The target is a YbaK/aminoacyl-tRNA synthetase-associated domain-containing protein from Thermoprotei.

Target sequence: MFKLLGVEEVRKFIEKYGVKAEILEFENTVETVSTASKASGYPERRILKTLIVFADEKPYVAIVRGDRKLSFKEFAKAVGARKVRLAKINEVQNIVGVKPGEVSPLLENILKLSVVLDNSVLEEKTVLVGGGSLNHLVKIDVNELIRILNPKIAKITV

Starting minibinder sequence: MSIEEKFANYVADNPNLPRVYVAYRRAGRIADLIRLMARDMGADPDDVREQLEDYPEGFDDEQ

All structures here are predictions, and every change in binding is computed from them rather than measured.

## Variant 1: E57→Q

Substituting E57→Q in the binder's helix 4 leaves predicted affinity about the same. The glutamate only grazes target K88 and N90, and glutamine similarly skims I89 and N90, suggesting that the charge matters little here. The starting design remains the running best.

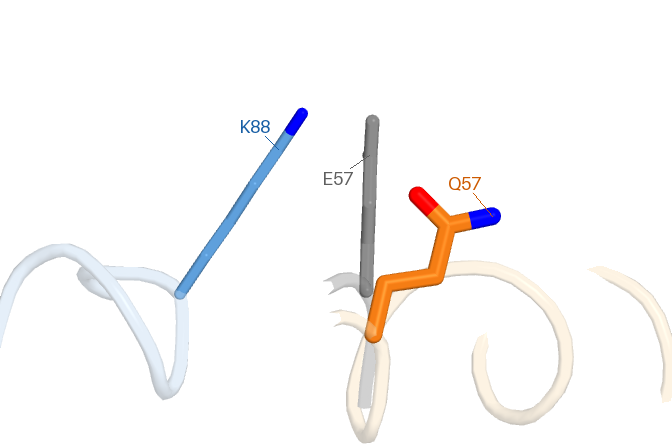
E57→Q beside target K88, with the old side chain gray, the new one orange and target residues blue. Here and below, any dashes link polar atoms that lie close in one sampled model; some don't hold up in repeat predictions, and the text doesn't count them.

## Variant 2: E5→K

In helix 1, E5→K is computed to be strongly unfavorable. The glutamate rests against target F72 and hydrogen-bonds to its backbone. Lysine's side chain cannot accept a hydrogen bond, which may explain the drop, though the variant has no reliable pose to inspect.

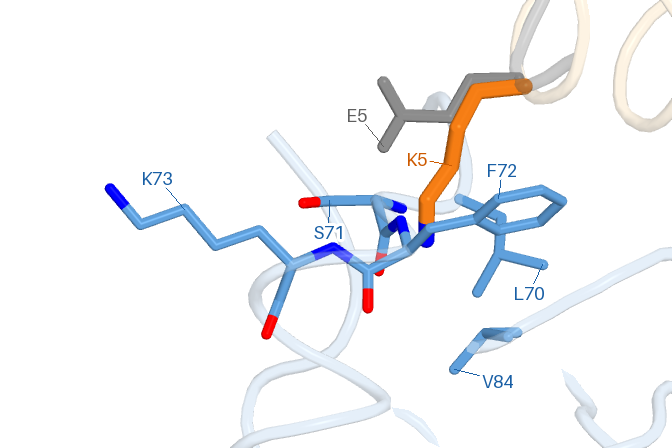
E5→K laid onto the earlier pose, near target S71, F72 and K73.

## Variant 3: E5→H, D54→F, F59→G

Together, E5→H, D54→F and F59→G rank far lower than the running best. Histidine still touches target F72 but lacks the backbone hydrogen bond. Glycine removes the ring that lay against target I89 and P100, and the binder's new F54 finds no steady partner. Either loss could be costly.

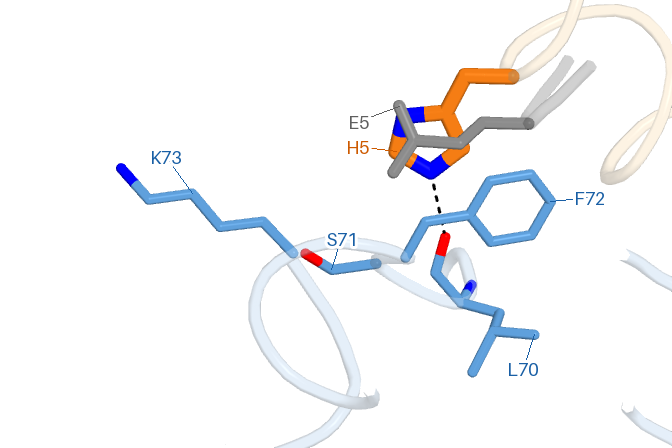
E5→H with target L70, S71, F72 and K73.

## Variant 4: D13→K, D61→E

Predicted affinity is much lower with D13→K and D61→E, and the pose becomes uncertain. Binder D13 forms salt bridges with target K49 and K69, whereas binder D61 has no lasting contact. Repulsion from placing a lysine beside two others is a plausible cause.

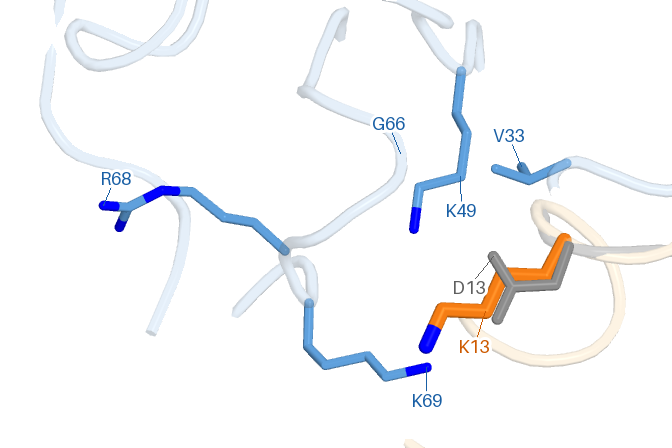
D13→K laid onto the earlier pose, near target V33, K49 and K69.

## Variant 5: P15→Y, P18→L

The pair P15→Y and P18→L outperforms the running best in silico. In the binder's loop, P15 touches only target E31. Tyrosine lies along E31, T32 and V33, and binder residues 15 and 16 both gain backbone hydrogen bonds with the E31 backbone. Replacing proline frees a backbone NH and relaxes the loop's geometry, which probably allows this pairing.

In helix 2, binder L18 keeps the contact with target I89 but gives up P100, and binder R19 loses its hydrogen bond to that proline. Both substitutions carry forward, their separate contributions unknown.

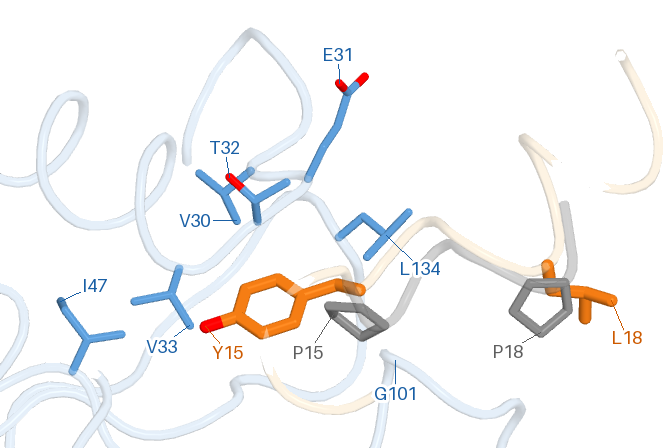
P15→Y and P18→L, with target residues including E31, T32 and V33.

## Variant 6: F7→Y, L18→F

With F7→Y and L18→F, the ranking hardly moves, and neither is kept. Tyrosine meets target L86 just as phenylalanine does. Binder F18 reaches target P100 as well as I89, and binder E53 picks up contacts with target K88 and I89. Extra contacts need not raise predicted affinity.

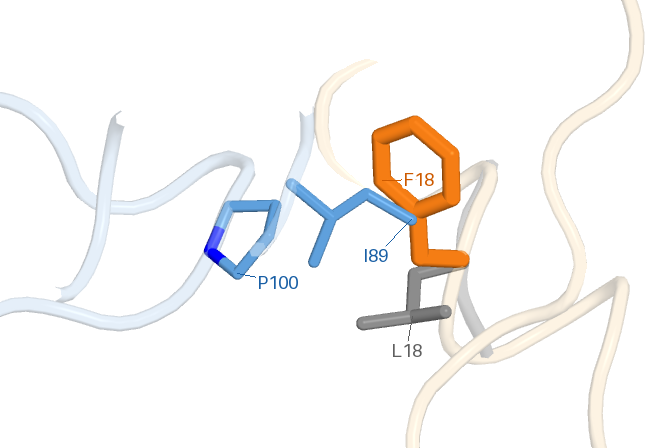
L18→F beside target I89 and P100.

## Variant 7: E5→F, D13→Y, Y55→L

Combining E5→F, D13→Y and Y55→L is expected to reduce affinity sharply. The substitutions remove the carboxylates that engage the target's F72 backbone and K49, along with the ring against target I89. No dependable pose emerges, so blaming the lost polar contacts is only an inference.

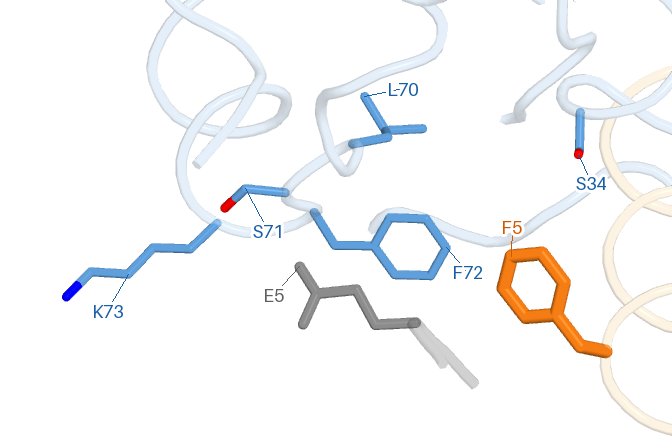
E5→F laid onto the earlier pose, near target S71 and F72.

## Variant 8: E4→D, E5→K, F59→Y

The variant carrying E4→D, E5→K and F59→Y underperforms badly in silico and cannot be placed with confidence. In the running best, E4 only brushes target F72, while F59 leans on target K99. Since E5→K was very unfavorable alone, losing the hydrogen bond to the F72 backbone may be explanation enough.

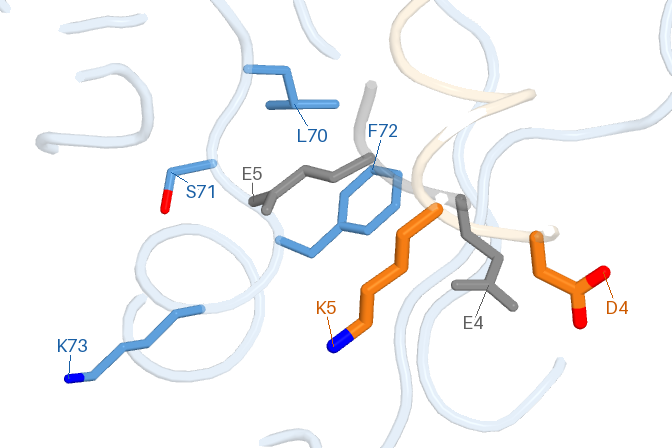
E5→K and E4→D with target L70, S71, F72 and K73.

## Variant 9: F7→M, A8→P

F7→M with A8→P ranks far lower. Binder F7 touches target L86, and the small binder A8 nestles between target F72 and L86. Proline interrupts a helix's hydrogen bonding, so it may distort helix 1 just where it meets the target, but there is no trustworthy pose to confirm this.

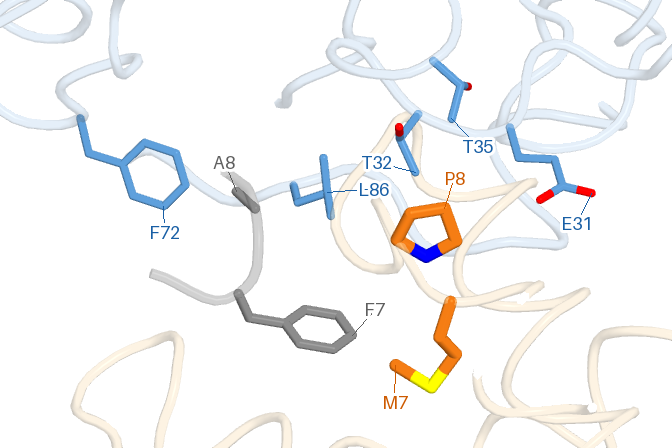
A8→P and F7→M laid onto the earlier pose, with target residues including F72 and L86.

## Variant 10: R19→H, Y55→R

R19→H plus Y55→R is computed to be highly unfavorable. Binder position 19 only skims target L134 with either side chain. The clearer change is at binder position 55, where tyrosine lies against target I89 and arginine holds no steady contact. A flexible cation probably suits this hydrophobic spot, next to target K88, poorly.

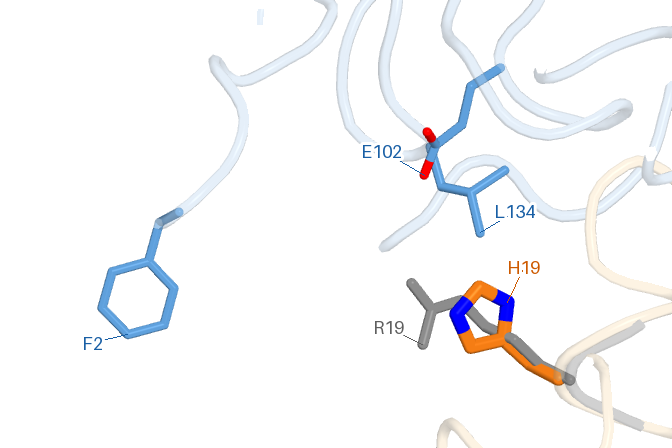
R19→H with target F2, E102 and L134.

## Variant 11: N9→D, F59→E

Predicted affinity is far lower after N9→D and F59→E. Aspartate gains a salt bridge with target K49 but loses asparagine's hydrogen bond to the target L70 backbone, presumably because it has no amide NH₂ to donate. Glutamate, meanwhile, drops the ring's contact with target K99. The new salt bridge apparently cannot cover these losses.

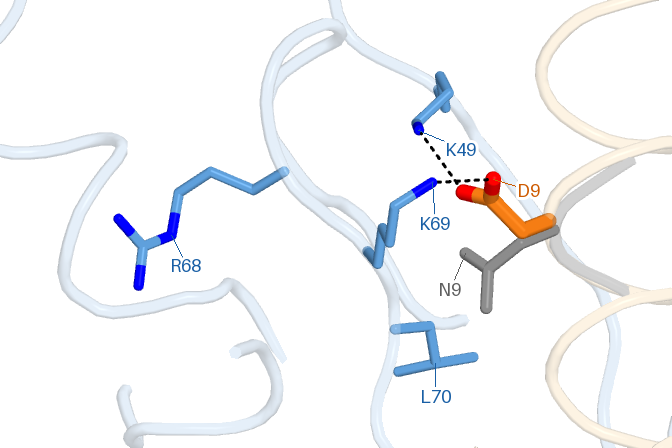
N9→D among target K49, R68, K69 and L70.

## Variant 12: A12→Q, D61→E

A12→Q and D61→E together underperform by a wide margin in silico. Alanine fits against target K49 and L51, while glutamine retains only L51, hinting that space is tight. Binder D61, which has a salt bridge to target K99 in the running best, loses it on lengthening to glutamate. Either change could be responsible.

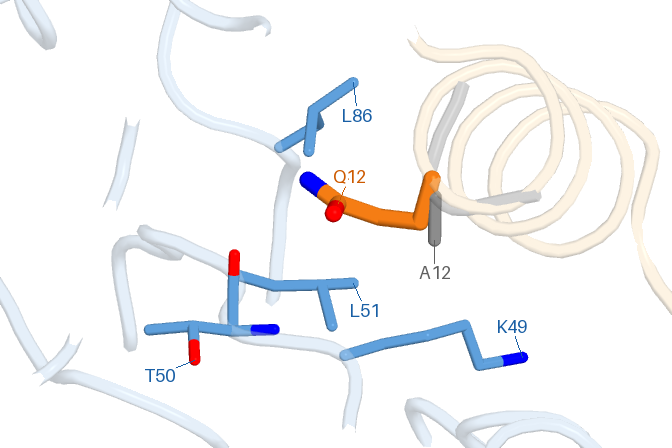
A12→Q with target K49, T50, L51 and L86.

## Variant 13: E4→Y, A12→V, Y15→L

The trio E4→Y, A12→V and Y15→L is expected to reduce affinity greatly. Binder position 4 stays peripheral, and valine still meets target K49 and L51. Leucine keeps the backbone bond to target E31 but trades T32 and V33 for G101 and L134. Binder D13 and N16 lose their backbone bonds to target V33 and E31, suggesting that the bulkier valine, the leucine or both unseat the loop.

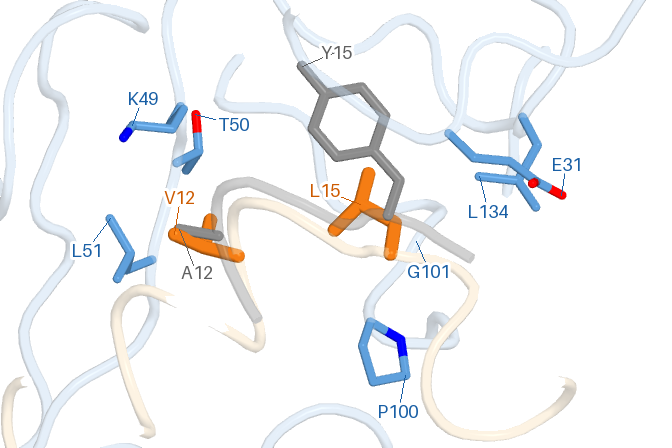
Y15→L and A12→V, with target residues including E31, K49, L51 and L134.

## Variant 14: F59→W

On its own, F59→W is expected to enhance affinity. Phenylalanine rests on target K99, whereas tryptophan settles against I89 and hydrogen-bonds to Q93. Its indole offers both a broad hydrophobic face and an NH donor, which likely suits this mixed surface. Nearby, binder Y55 regains contacts with target L86 and K88 and a backbone bond with I89. The substitution joins the running best.

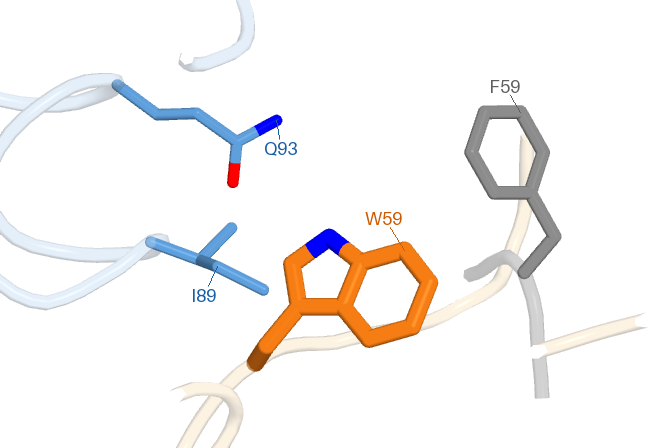
F59→W beside target I89 and Q93, with the old binder laid onto the new pose.

## Variant 15: E5→L

The single substitution E5→L ranks much lower. Leucine sits against target S71 and F72 but cannot make glutamate's hydrogen bond to the F72 backbone. Some helix 4 contacts with target L86 and K88 also disappear. As with histidine, merely occupying the site seems a poor replacement for that bond.

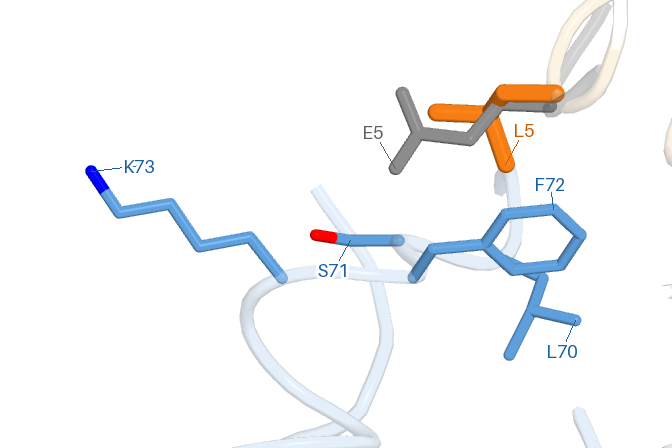
E5→L with target L70, S71, F72 and K73.

## Variant 16: A27→S

A27→S, in helix 2, is computed to be roughly neutral and is not kept. Neither side chain has a steady contact with the target. A salt bridge appears between binder R19 and target E31, without evident benefit.

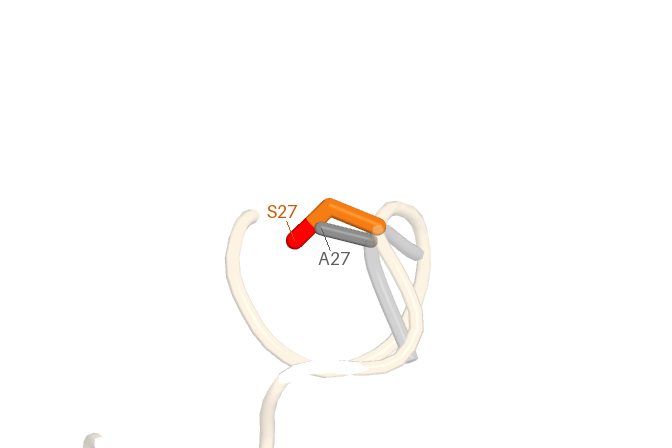
A27→S, with no target residue close enough to draw.

## Variant 17: R25→K, P56→V, G58→I

Predicted affinity is higher with R25→K, P56→V and G58→I. In helix 4, proline and glycine only graze target I89 and N90, while valine and isoleucine make fuller contact with them. Binder position 25 has no steady partner either way, and binder E57 loses a salt bridge to target K88. Closer packing is the likeliest source of the gain, though no substitution is isolated. All three carry forward.

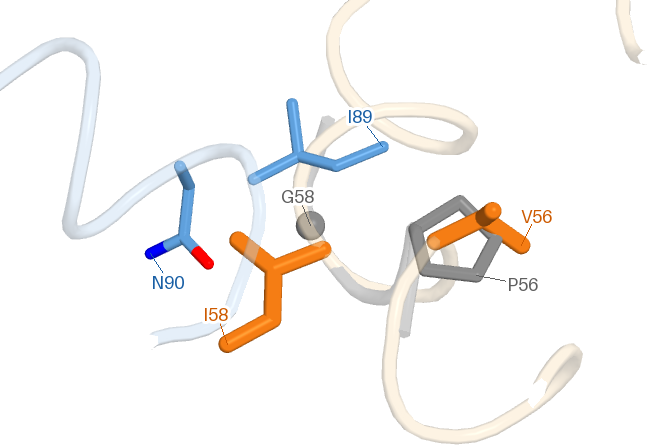
P56→V and G58→I beside target I89 and N90.

## Variant 18: E5→Y, N9→L, Y55→F

E5→Y, N9→L and Y55→F are computed to be very unfavorable as a set, and leave the pose in doubt. The first two remove the groups that hydrogen-bond to the target backbone at F72 and L70. That seems more damaging than deleting a hydroxyl from the ring against target L86, K88 and I89, but the effects cannot be separated.

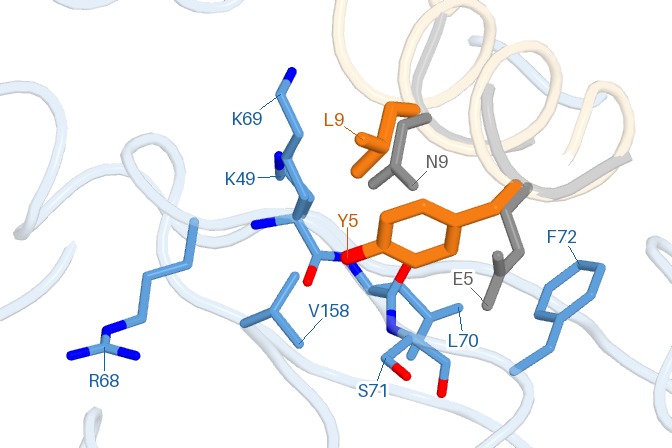
E5→Y and N9→L laid onto the earlier pose, near target K69, L70 and F72.

## Variant 19: D13→V, Y15→W

D13→V with Y15→W ranks about level with the running best and is not adopted. Valine preserves the backbone bond to target V33 and replaces the K49 salt bridge with nonpolar contact. Tryptophan keeps tyrosine's partners and also reaches target A36, I47, G101 and L137. A gain may be offsetting a loss, or both substitutions may be neutral.

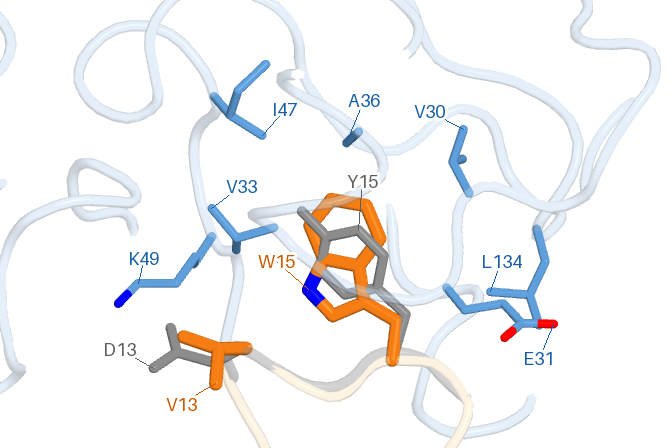
Y15→W and D13→V, with target residues including V33, A36, I47 and K49.

## The final design

The overall best is variant 17, which carries P15→Y, P18→L, R25→K, P56→V, G58→I and F59→W. It ranks far higher than the starting design, and its interface is predicted with confidence.

Final sequence: MSIEEKFANYVADNYNLLRVYVAYKRAGRIADLIRLMARDMGADPDDVREQLEDYVEIWDDEQ

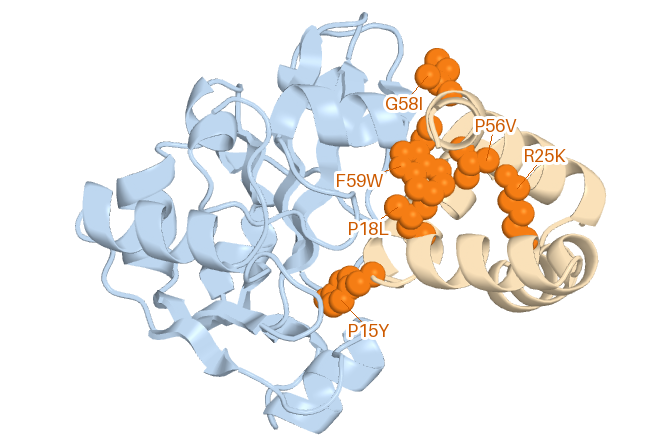
The final complex, with the target pale blue, the binder pale orange and side chains that differ from the start as orange spheres.

## What this target wants

In the binder's helix 1, the predictions favor polar side chains that bond to the target's backbone: E5 for target F72 and N9 for target L70. The evidence is firmest for E5, whose replacement is costly even alone. Small binder residues A8 and A12 sit close against the target, while F7 and V11 cover target L86.

In the binder's loop, the predictions favor backbone pairing with target E31 and an aromatic residue at position 15. Binder D13 complements target K49, although valine is tolerated alongside W15. In helix 4, they favor hydrophobic coverage of target I89 and its neighbors by Y55, V56, I58 and W59, with the tryptophan also bonding to target Q93.

The changes to avoid are replacing binder E5 and, judging only from combined substitutions, losing the amide at 9, placing proline at 8, adding bulk at 12, putting positive charge at 13 or 55, and stripping the ring from 59.